Target, molybdenum cofactor biosynthesis protein B from Bacillus cereus: MSVTEHKKQAPKEVRCKIVTISDTRTEETDKSGQLLHELLKEAGHKVTSYEIVKDDKESIQQAVLAGYHKEDVDVVLTNGGTGITKRDVTIEAVSALLDKEIVGFGELFRMISYLEDIGSSAMLSRAIGGTIGRKVVFSMPGSSGAVRLAMNKLILPELGHITFELHRQ

Starting design, a 75-residue minibinder: NKRDKVTEKELRAEVKGEMESVQAGYKRFRERYEKEKAENSKGADFYKLNAEIMEGWLETLQEIFDEVLKKRFGH

Predicted starting complex, target first:
């Protein structure tokens, strides 16, 4: 079955948890989390859980696992904590939870980011995707630009396909 | 300023290199899928899924690159 045929068979509505990783944001100031809500709704998906957690490995892992354990969550989307500084621990925290990594996501995110702003420091930006059981997690940078790019160019076009295939086993 | 110094030739070389790297990864996942399928392994479906996702992402990268060439270099 072709990729196009799989996408046509994908569920109409994917149920998502949003996790914003920030030491400073509140629900009112979380512009990238708000954008994630909007983009998911526009694509016909549903946000069933949302939380903001600190840049802390245990807090990130607890939020991701809480989504994995909820029956009404198919996908966990995290934003923030993906740079290369000491406080940027999201990639390490999420990677440790994955059963399998979806290879290519981080590389393509960086290349497409570079193409949008040739000569930028986009090559320092990190992102990861992978599975936990029959659910998928994607982690992206916490800026509105990064969220829009990751969602519109990489995640949303494949999200229904991924969810459908993981539920088929 | 660095943006003004990137030539079309240099950009084509960088994108071609990345596309070749992703295509090599796609090939490895497709070969792994065929191997796991022939061994009747439960893990085969994941390699197929990852390869299918990479194929879609390669199409996206190509579309974006074509758009950049058009806007930046008049193609």
């Amino acid at each position: 079955m072709s990729v196009t045929e799989h996408k046509k068979q994908a569920p109409k509505e994917v149920r998502c948890k949003i996790v914003t990783i920030s030491d400073t944001r509140t629900e009112e100031t979380d512009k990238s989390g708000q954008l994630l809500h909007e983009l998911l709704k526009e694509a016909g998906h549903k946000v069933t859980s949302y939380e903001i957690v600190k840049d802390d490995k245990e807090s990130i892992q607890q939020a991701v696992l809480a989504g994995y354990h909820k029956e009404d969550v198919d996908v966990v989307l995290t934003n923030g904590g993906t740079g290369i500084t000491k406080r940027d621990v999201t990639i390490e925290a999420v990677s440790a939870l994955l059963d399998k990594e979806i290879v290519g996501f981080g590389e393509l995110f960086r290349m497409i980011s570079y193409l949008e702003d040739i000569g930028s420091s986009a090559m320092l930006s990190r992102a990861i995707g992978g599975t936990i059981g029959r659910k998928v997690v994607f982690s992206m940078p916490g800026s509105s630009g990064a969220v829009r790019l990751a969602m519109n160019k990489l995640i949303l076009p494949e999200l229904g396909h991924i969810t459908f295939e993981l539920h088929r086993q | 300023n660095k943006r003004d110094k990137v030539t079309e030739k240099e950009l084509r070389a960088e994108v071609k290199g990345e596309m070749e790297s992703v295509q090599a990864g796609y090939k490895r996942f497709r070969e792994r899928y065929e191997k796991e399928k022939a061994e009747n392994s439960k893990g085969a479906d994941f390699y197929k899924l990852n390869a299918e996702i990479m194929e879609g992402w390669l199409e996206t990268l190509q579309e974006i690159f074509d758009e950049v060439l058009k806007k930046r270099f008049g193609h």

The binder's two helices cover a largely helical site. The site's nonpolar surface includes target residues Ile102, Phe105, Leu108, Met111, Leu115 and Leu154, alongside charged residues such as Lys100, Glu107 and Lys153. Edited positions always belong to the binder, and three-letter names denote target residues unless marked otherwise. All structures and binding changes are computed predictions, not measurements.

## Candidate 1

The edits are glutamate 18 to isoleucine and methionine 54 to phenylalanine. The glutamate rests on Met111, and the methionine grazes Val103. The predicted call is that binding is sharply down. The binder cannot be placed reliably, so no contacts explain the loss.

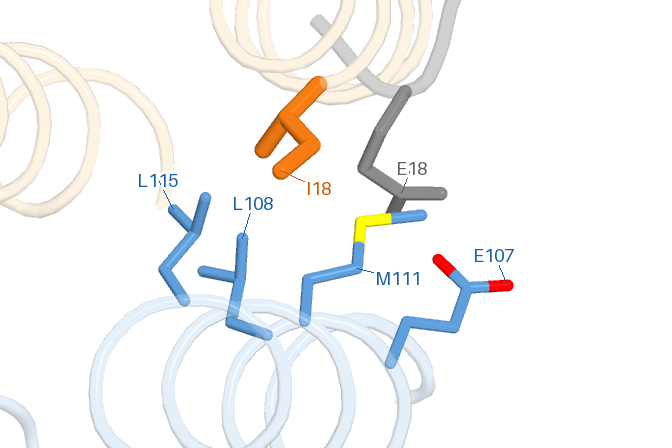
Glutamate 18 to isoleucine near Met111, with the old side chain gray, the new one orange and target residues blue. Here and below, any dashes link polar atoms that lie close in one sampled model; some don't hold up in repeat predictions, and the text doesn't count them.

## Candidate 2

This candidate changes threonine 7 to serine, glutamate 52 to aspartate and threonine 60 to isoleucine. Position 7 has no stable contact, 52 touches Val3 and hydrogen-bonds to His161, and 60 meets Lys153. The variant is expected to bind about as well as the working design. The shorter aspartate loses His161 while the isoleucine adds Pro157, effects that may cancel.

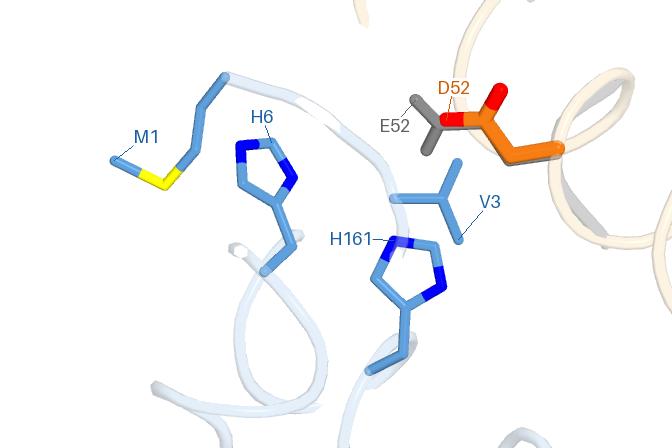
Glutamate 52 to aspartate, near Val3 and His161.

## Candidate 3

The edits are valine 22 to serine and tryptophan 57 to serine. Both original residues touch Leu108. The tryptophan also contacts Ile102, Gly104, Phe105, Glu158 and Leu154, whose backbone it hydrogen-bonds. This binder is predicted to underperform the working design by a wide margin. No reliable complex emerges, plausibly because small polar serines cannot replace so much nonpolar surface.

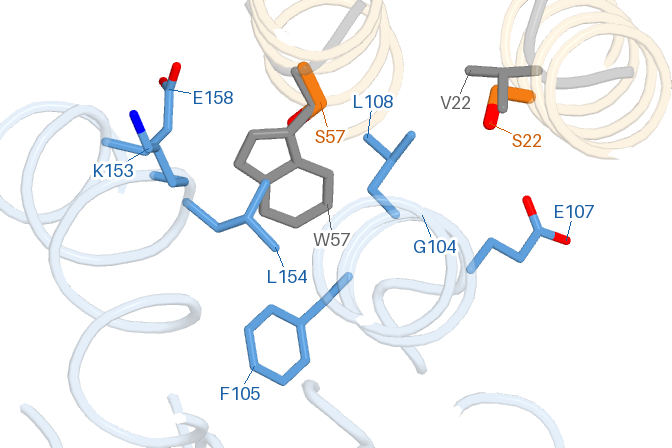
Tryptophan 57 and valine 22 to serine, near Phe105, Leu108 and Leu154.

## Candidate 4

Leucine 11 to valine and valine 68 to tyrosine replace residues lying against Ile118 and Leu115, respectively. Predicted affinity is reduced. Position 11 disengages, the tyrosine meets Ile118 instead of Leu115, and binder Arg3 loses its salt bridge to Asp117. The altered side-chain sizes may fit this patch poorly.

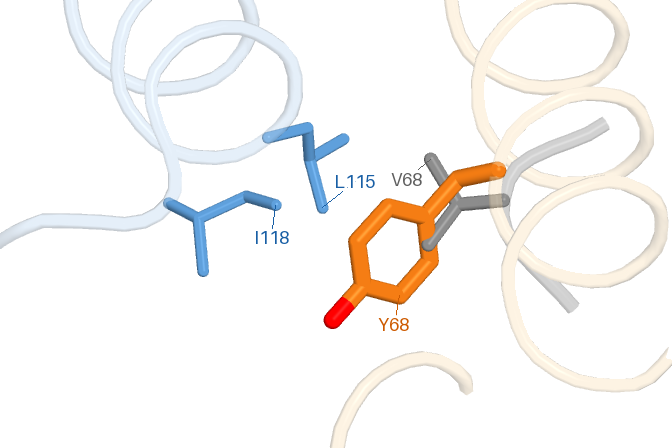
Valine 68 to tyrosine, near Leu115 and Ile118.

## Candidate 5

The edits are arginine 3 to leucine and asparagine 50 to threonine. The arginine pairs with Asp117, while the asparagine sits against Ile102 and hydrogen-bonds to the Val103 backbone. The computed result is poorer binding. The leucine reaches Tyr114 and Leu115, but both polar links disappear and the threonine only brushes Ile102. Looser packing there may contribute.

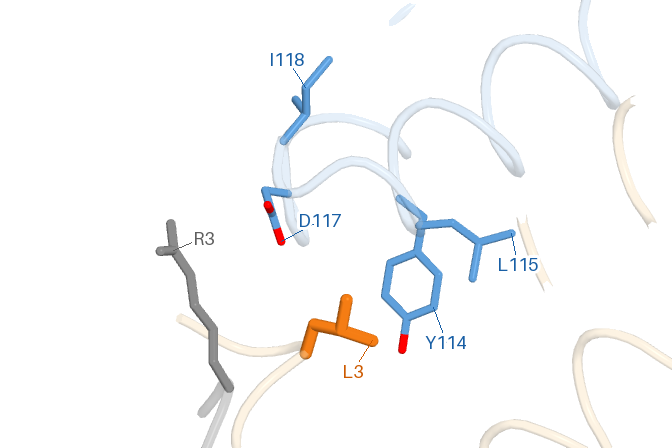
Arginine 3 to leucine, near Tyr114, Leu115 and Asp117.

## Candidate 6

Glutamate 18 to isoleucine and valine 22 to alanine replace residues in contact with Met111 and Leu108, respectively. The prediction is that binding is down. The isoleucine keeps Met111, but the alanine scarcely reaches Leu108, and binder Leu49 loses His161 and Ile162. Thinner packing may matter in this background.

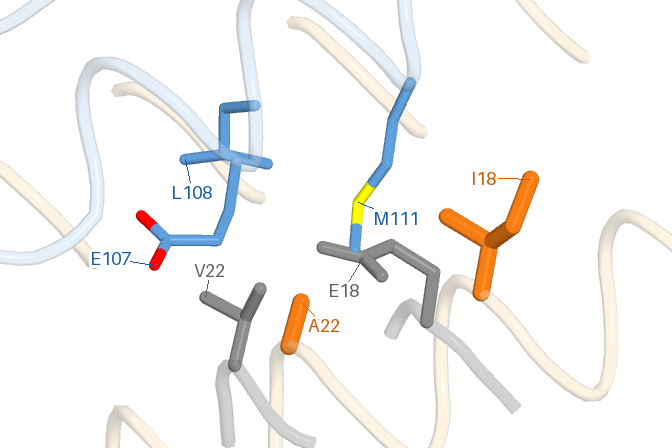
Glutamate 18 to isoleucine and valine 22 to alanine, near Leu108 and Met111.

## Candidate 7

This candidate changes glutamate 18 to methionine, valine 22 to methionine and tryptophan 57 to phenylalanine. The originals touch Met111, Leu108 and the patch around Phe105, respectively. The variant is predicted to bind less avidly than the working design. Both methionines retain those partners, but the phenylalanine loses Ile102, Gly104, Glu158 and the hydrogen bond to Leu154. Its ring has no donor group, a possible cause.

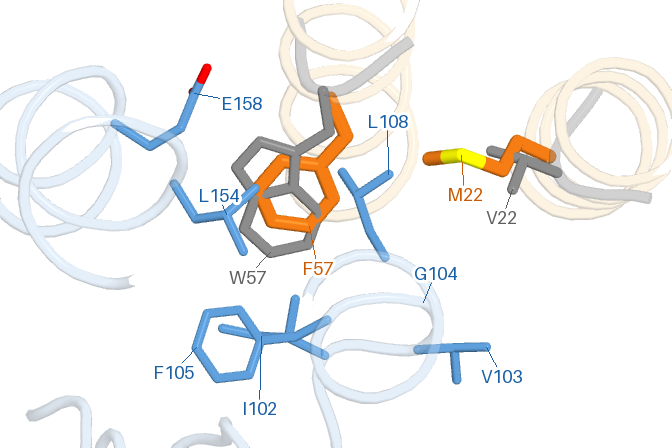
Tryptophan 57 to phenylalanine and valine 22 to methionine, near Phe105, Leu108 and Leu154.

## Candidate 8

The edits are valine 6 to methionine, phenylalanine 29 to isoleucine and glycine 43 to aspartate. The valine touches Ile118, the phenylalanine touches Val103, and the glycine has no regular partner. This binder is predicted to outperform the working design substantially, and all three edits carry forward. Positions 6 and 29 keep their partners, while the aspartate forms a salt bridge with Lys100. That charge pair is a plausible cause, though not tested alone.

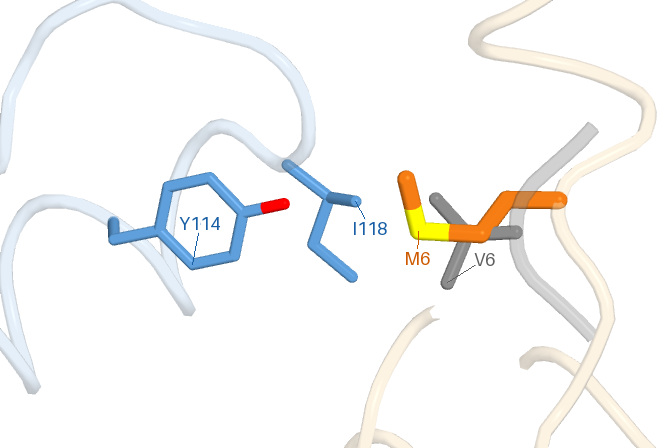
Valine 6 to methionine, near Tyr114 and Ile118.

## Candidate 9

This candidate combines glutamate 18 to isoleucine, asparagine 50 to threonine and phenylalanine 65 to methionine. Position 18 contacts Met111, 50 contacts Ile102 and Val103, and 65 contacts Leu115. Modelled affinity is reduced. Positions 18 and 65 hold their partners, but the threonine loses the backbone hydrogen bond and most of its packing. As in candidate 5, this short, branched residue is the suspect.

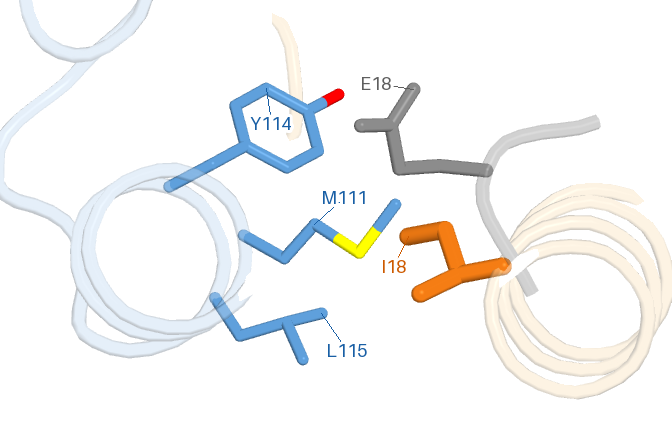
Glutamate 18 to isoleucine near Met111 and Tyr114, with the old binder overlaid on the new pose.

## Candidate 10

The edits are lysine 2 to glutamate, arginine 3 to leucine, valine 15 to leucine and glycine 25 to isoleucine. The arginine engages Asp117 and the Ile118 backbone, the valine touches Tyr114, and the others lack stable contacts. The computed result is improved binding, and all four edits are kept.

Binder Leu3 lies against Tyr114 and Leu115, and binder Ile25 reaches Glu107, while positions 2 and 15 only skim the target. The added packing may outweigh the lost salt bridge. Leucine 3 also appears in candidate 5, which casts further suspicion on threonine 50 there.

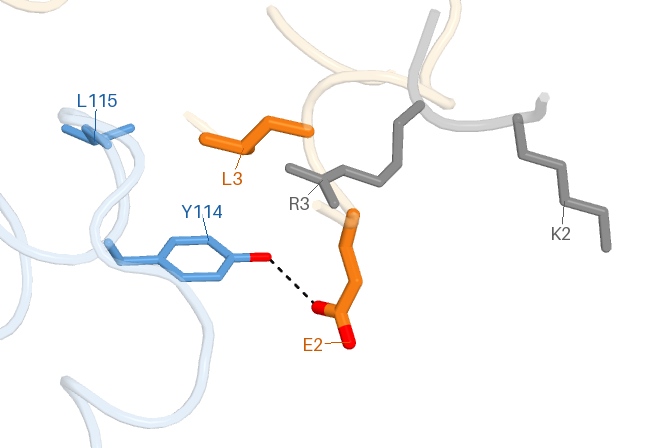
Arginine 3 to leucine and lysine 2 to glutamate near Tyr114 and Leu115, with the old binder overlaid on the new pose.

## Candidate 11

Leucine 15 to alanine accompanies glutamate 18 to isoleucine. The leucine grazes Leu115, and the glutamate rests on Met111. The predicted call is that binding is flat. The isoleucine spans Met111, Tyr114 and Leu115, but position 15 disengages and binder Leu61 loses Met111, perhaps offsetting the gain.

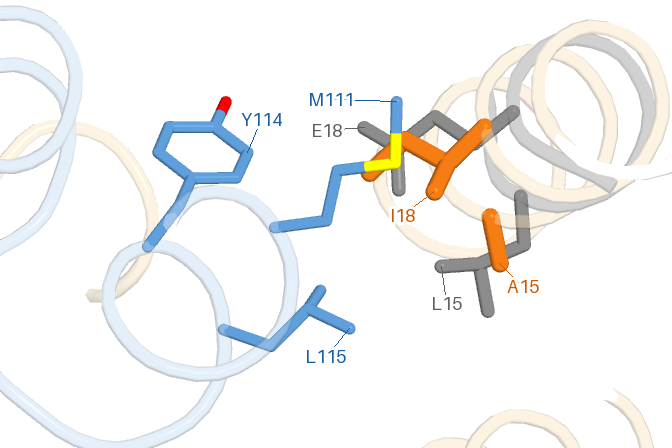
Glutamate 18 to isoleucine and leucine 15 to alanine, near Met111, Tyr114 and Leu115.

## Candidate 12

The edits are asparagine 1 to tyrosine, aspartate 45 to threonine and glutamate 52 to leucine. Positions 1 and 52 hydrogen-bond to Asp117 and His161, respectively, and 45 brushes Gln169. The variant is expected to bind less avidly than the working design. The tyrosine meets Tyr114, the threonine Gln169 and the leucine His6. This packing may not repay the lost hydrogen bonds, although candidate 2 tolerates losing the one to His161.

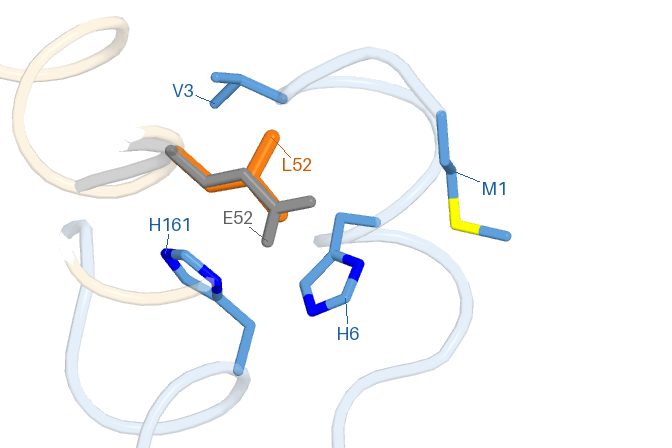
Glutamate 52 to leucine, near His6 and His161.

## Candidate 13

This candidate changes glutamate 2 to methionine, leucine 3 to methionine and tryptophan 57 to tyrosine. The glutamate skims Tyr114, the leucine covers Tyr114 and Leu115, and the tryptophan occupies the patch around Phe105. This binder is predicted to match the working design. Position 2 has no stable contact, and 3 keeps its partners. The tyrosine retains Phe105, Leu108 and Leu154 and, unlike phenylalanine, preserves the backbone hydrogen bond, which may explain the tolerance.

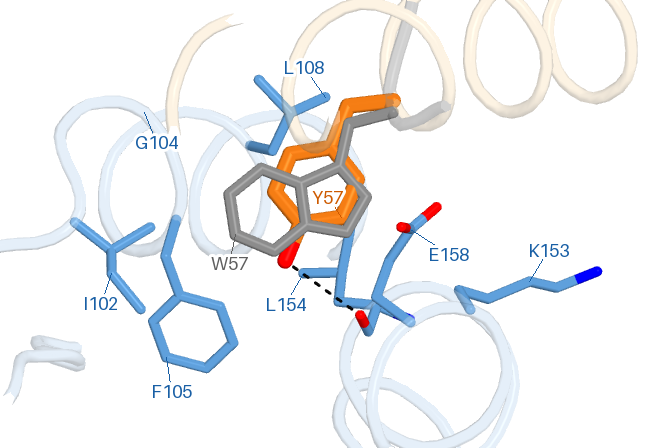
Tryptophan 57 to tyrosine, near Phe105, Leu108 and Leu154.

## Candidate 14

The edits are valine 22 to alanine, asparagine 50 to leucine and threonine 60 to isoleucine. Position 22 contacts Leu108 and Met111, 50 contacts Ile102 and the Val103 backbone, and 60 contacts Lys153. Expected affinity is essentially unchanged. The alanine keeps Met111, and the isoleucine adds Pro157. The leucine loses the hydrogen bond but stays against Ile102, suggesting that packing matters more at position 50.

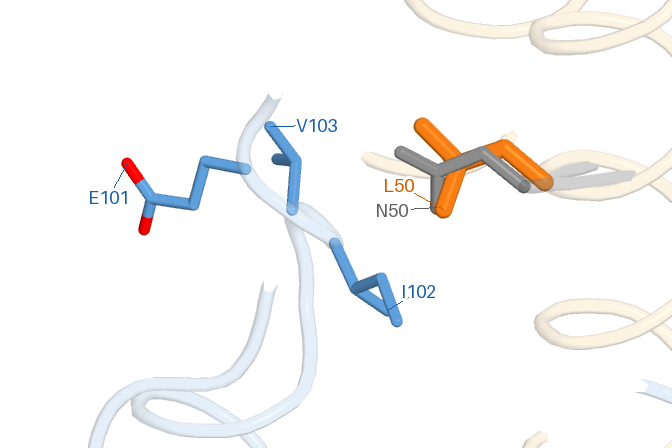
Asparagine 50 to leucine, near Ile102 and Val103.

## Candidate 15

Methionine 54 to phenylalanine and phenylalanine 65 to leucine replace residues touching Leu108 and Leu115, respectively. Overall, computed binding is unaffected. Both contacts persist, and the new ring adds Gly104. These nonpolar exchanges appear compatible with this background.

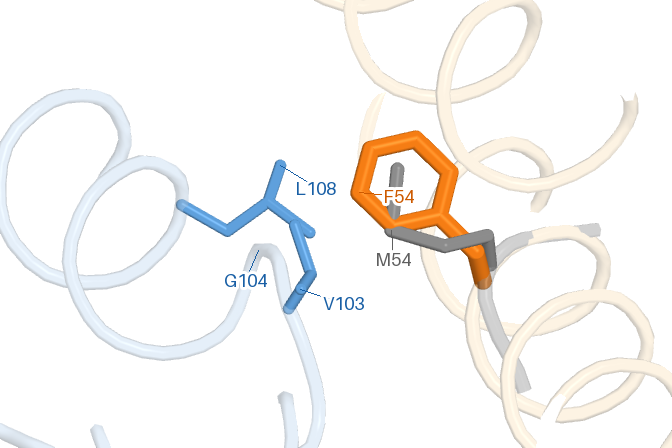
Methionine 54 to phenylalanine, near Gly104 and Leu108.

## Candidate 16

The edits are leucine 15 to phenylalanine, tyrosine 47 to aspartate, methionine 54 to phenylalanine and threonine 60 to arginine. The leucine grazes Leu115, and the others touch Lys100, Leu108 and Lys153, respectively. The prediction is that binding is down. Both phenylalanines lie against the target, but positions 47 and 43 lose their packing with Lys100. The arginine meets Lys153 and Pro157 and brings positive charge near Lys7. Lost packing or repulsion could be responsible.

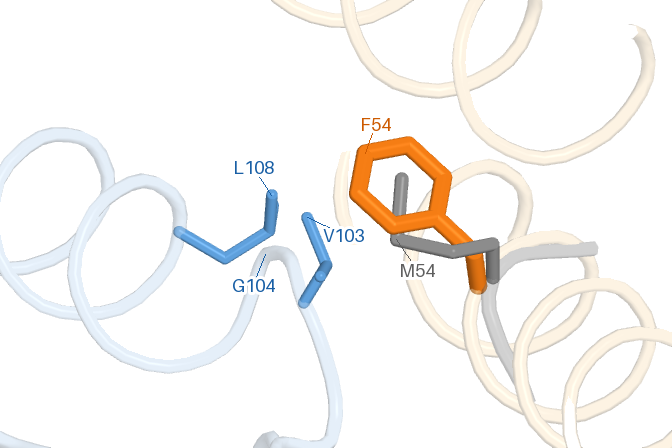
Methionine 54 to phenylalanine, near Val103, Gly104 and Leu108.

## Candidate 17

Glutamate 18 to isoleucine and phenylalanine 65 to methionine replace residues resting on Met111 and Leu115, respectively. The variant is predicted to bind slightly more avidly than the working design, and both edits carry forward. The isoleucine adds Tyr114, the methionine keeps Leu115, and binder Glu14 gains a hydrogen bond to Tyr114. Fuller coverage of that ring may help, though earlier candidates with isoleucine 18 show no gain.

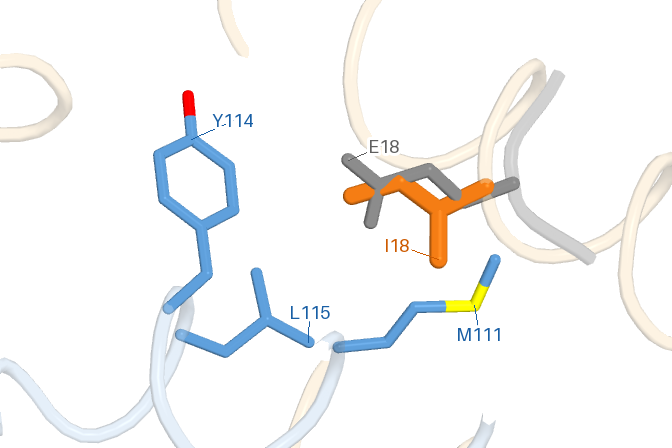
Glutamate 18 to isoleucine, near Met111 and Tyr114.

## Candidate 18

The edits are isoleucine 18 to leucine and tyrosine 26 to phenylalanine. The isoleucine contacts Met111 and Tyr114, while the tyrosine has no consistent partner. This binder is predicted to match the working design, which is retained. The leucine adds Leu115 and position 26 stays uninvolved, suggesting that either aliphatic residue suits position 18.

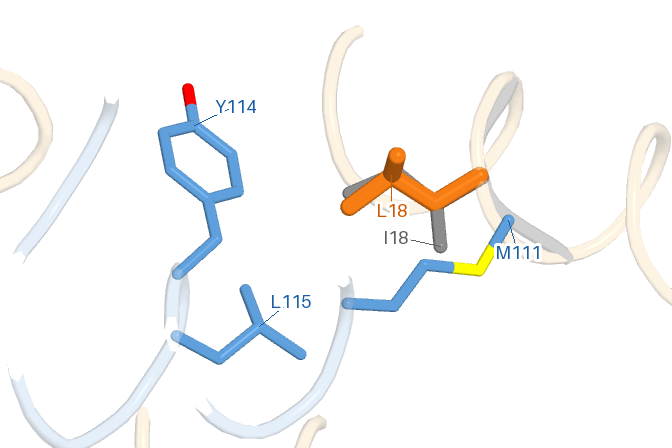
Isoleucine 18 to leucine, near Met111, Tyr114 and Leu115.

## Final design

Candidate 17, which includes the edits of candidates 8 and 10, ranks best overall: NELDKMTEKELRAELKGIMESVQAIYKRIRERYEKEKAENSKDADFYKLNAEIMEGWLETLQEIMDEVLKKRFGH

Its interface is confidently modelled, and it is predicted to bind far better than the starting design.

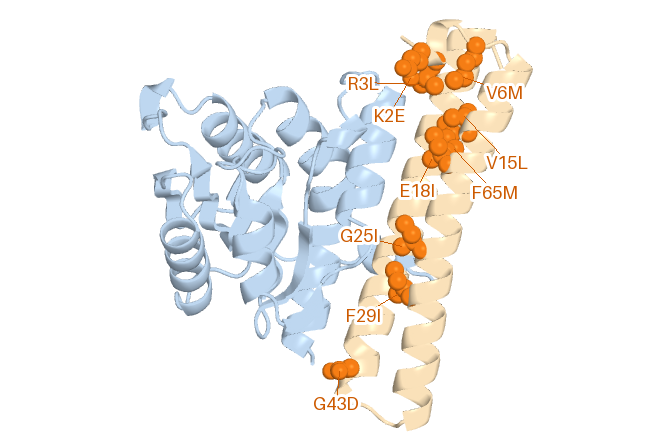
The final complex, with the target pale blue, the binder pale orange and side chains that differ from the start as orange spheres.

## What the target favors

The predictions favor a nonpolar binding face built around an aromatic hydrogen-bond donor, tryptophan or tyrosine, at binder position 57. Position 50 appears to need enough reach to meet Ile102, as asparagine and leucine have. Binder Leu49, Ile53, Leu61 and Ile64 add packing but are never varied.

Around this core, the best design places nonpolar side chains at positions 3, 18, 22, 54 and 65 over the stretch from Leu108 to Leu115, with isoleucines at 25 and 29. Binder Asp43 and Tyr47 engage Lys100, while binder Glu14 and Glu52 hydrogen-bond to Tyr114 and His161. Because the edits come in groups, individual contributions remain inferences.

The predictions disfavor candidates with serine or phenylalanine at 57, threonine at 50, valine at 11 together with tyrosine at 68, or aspartate at 47 together with arginine at 60. They also weigh against trading the hydrogen bonds at both 1 and 52 for packing alone.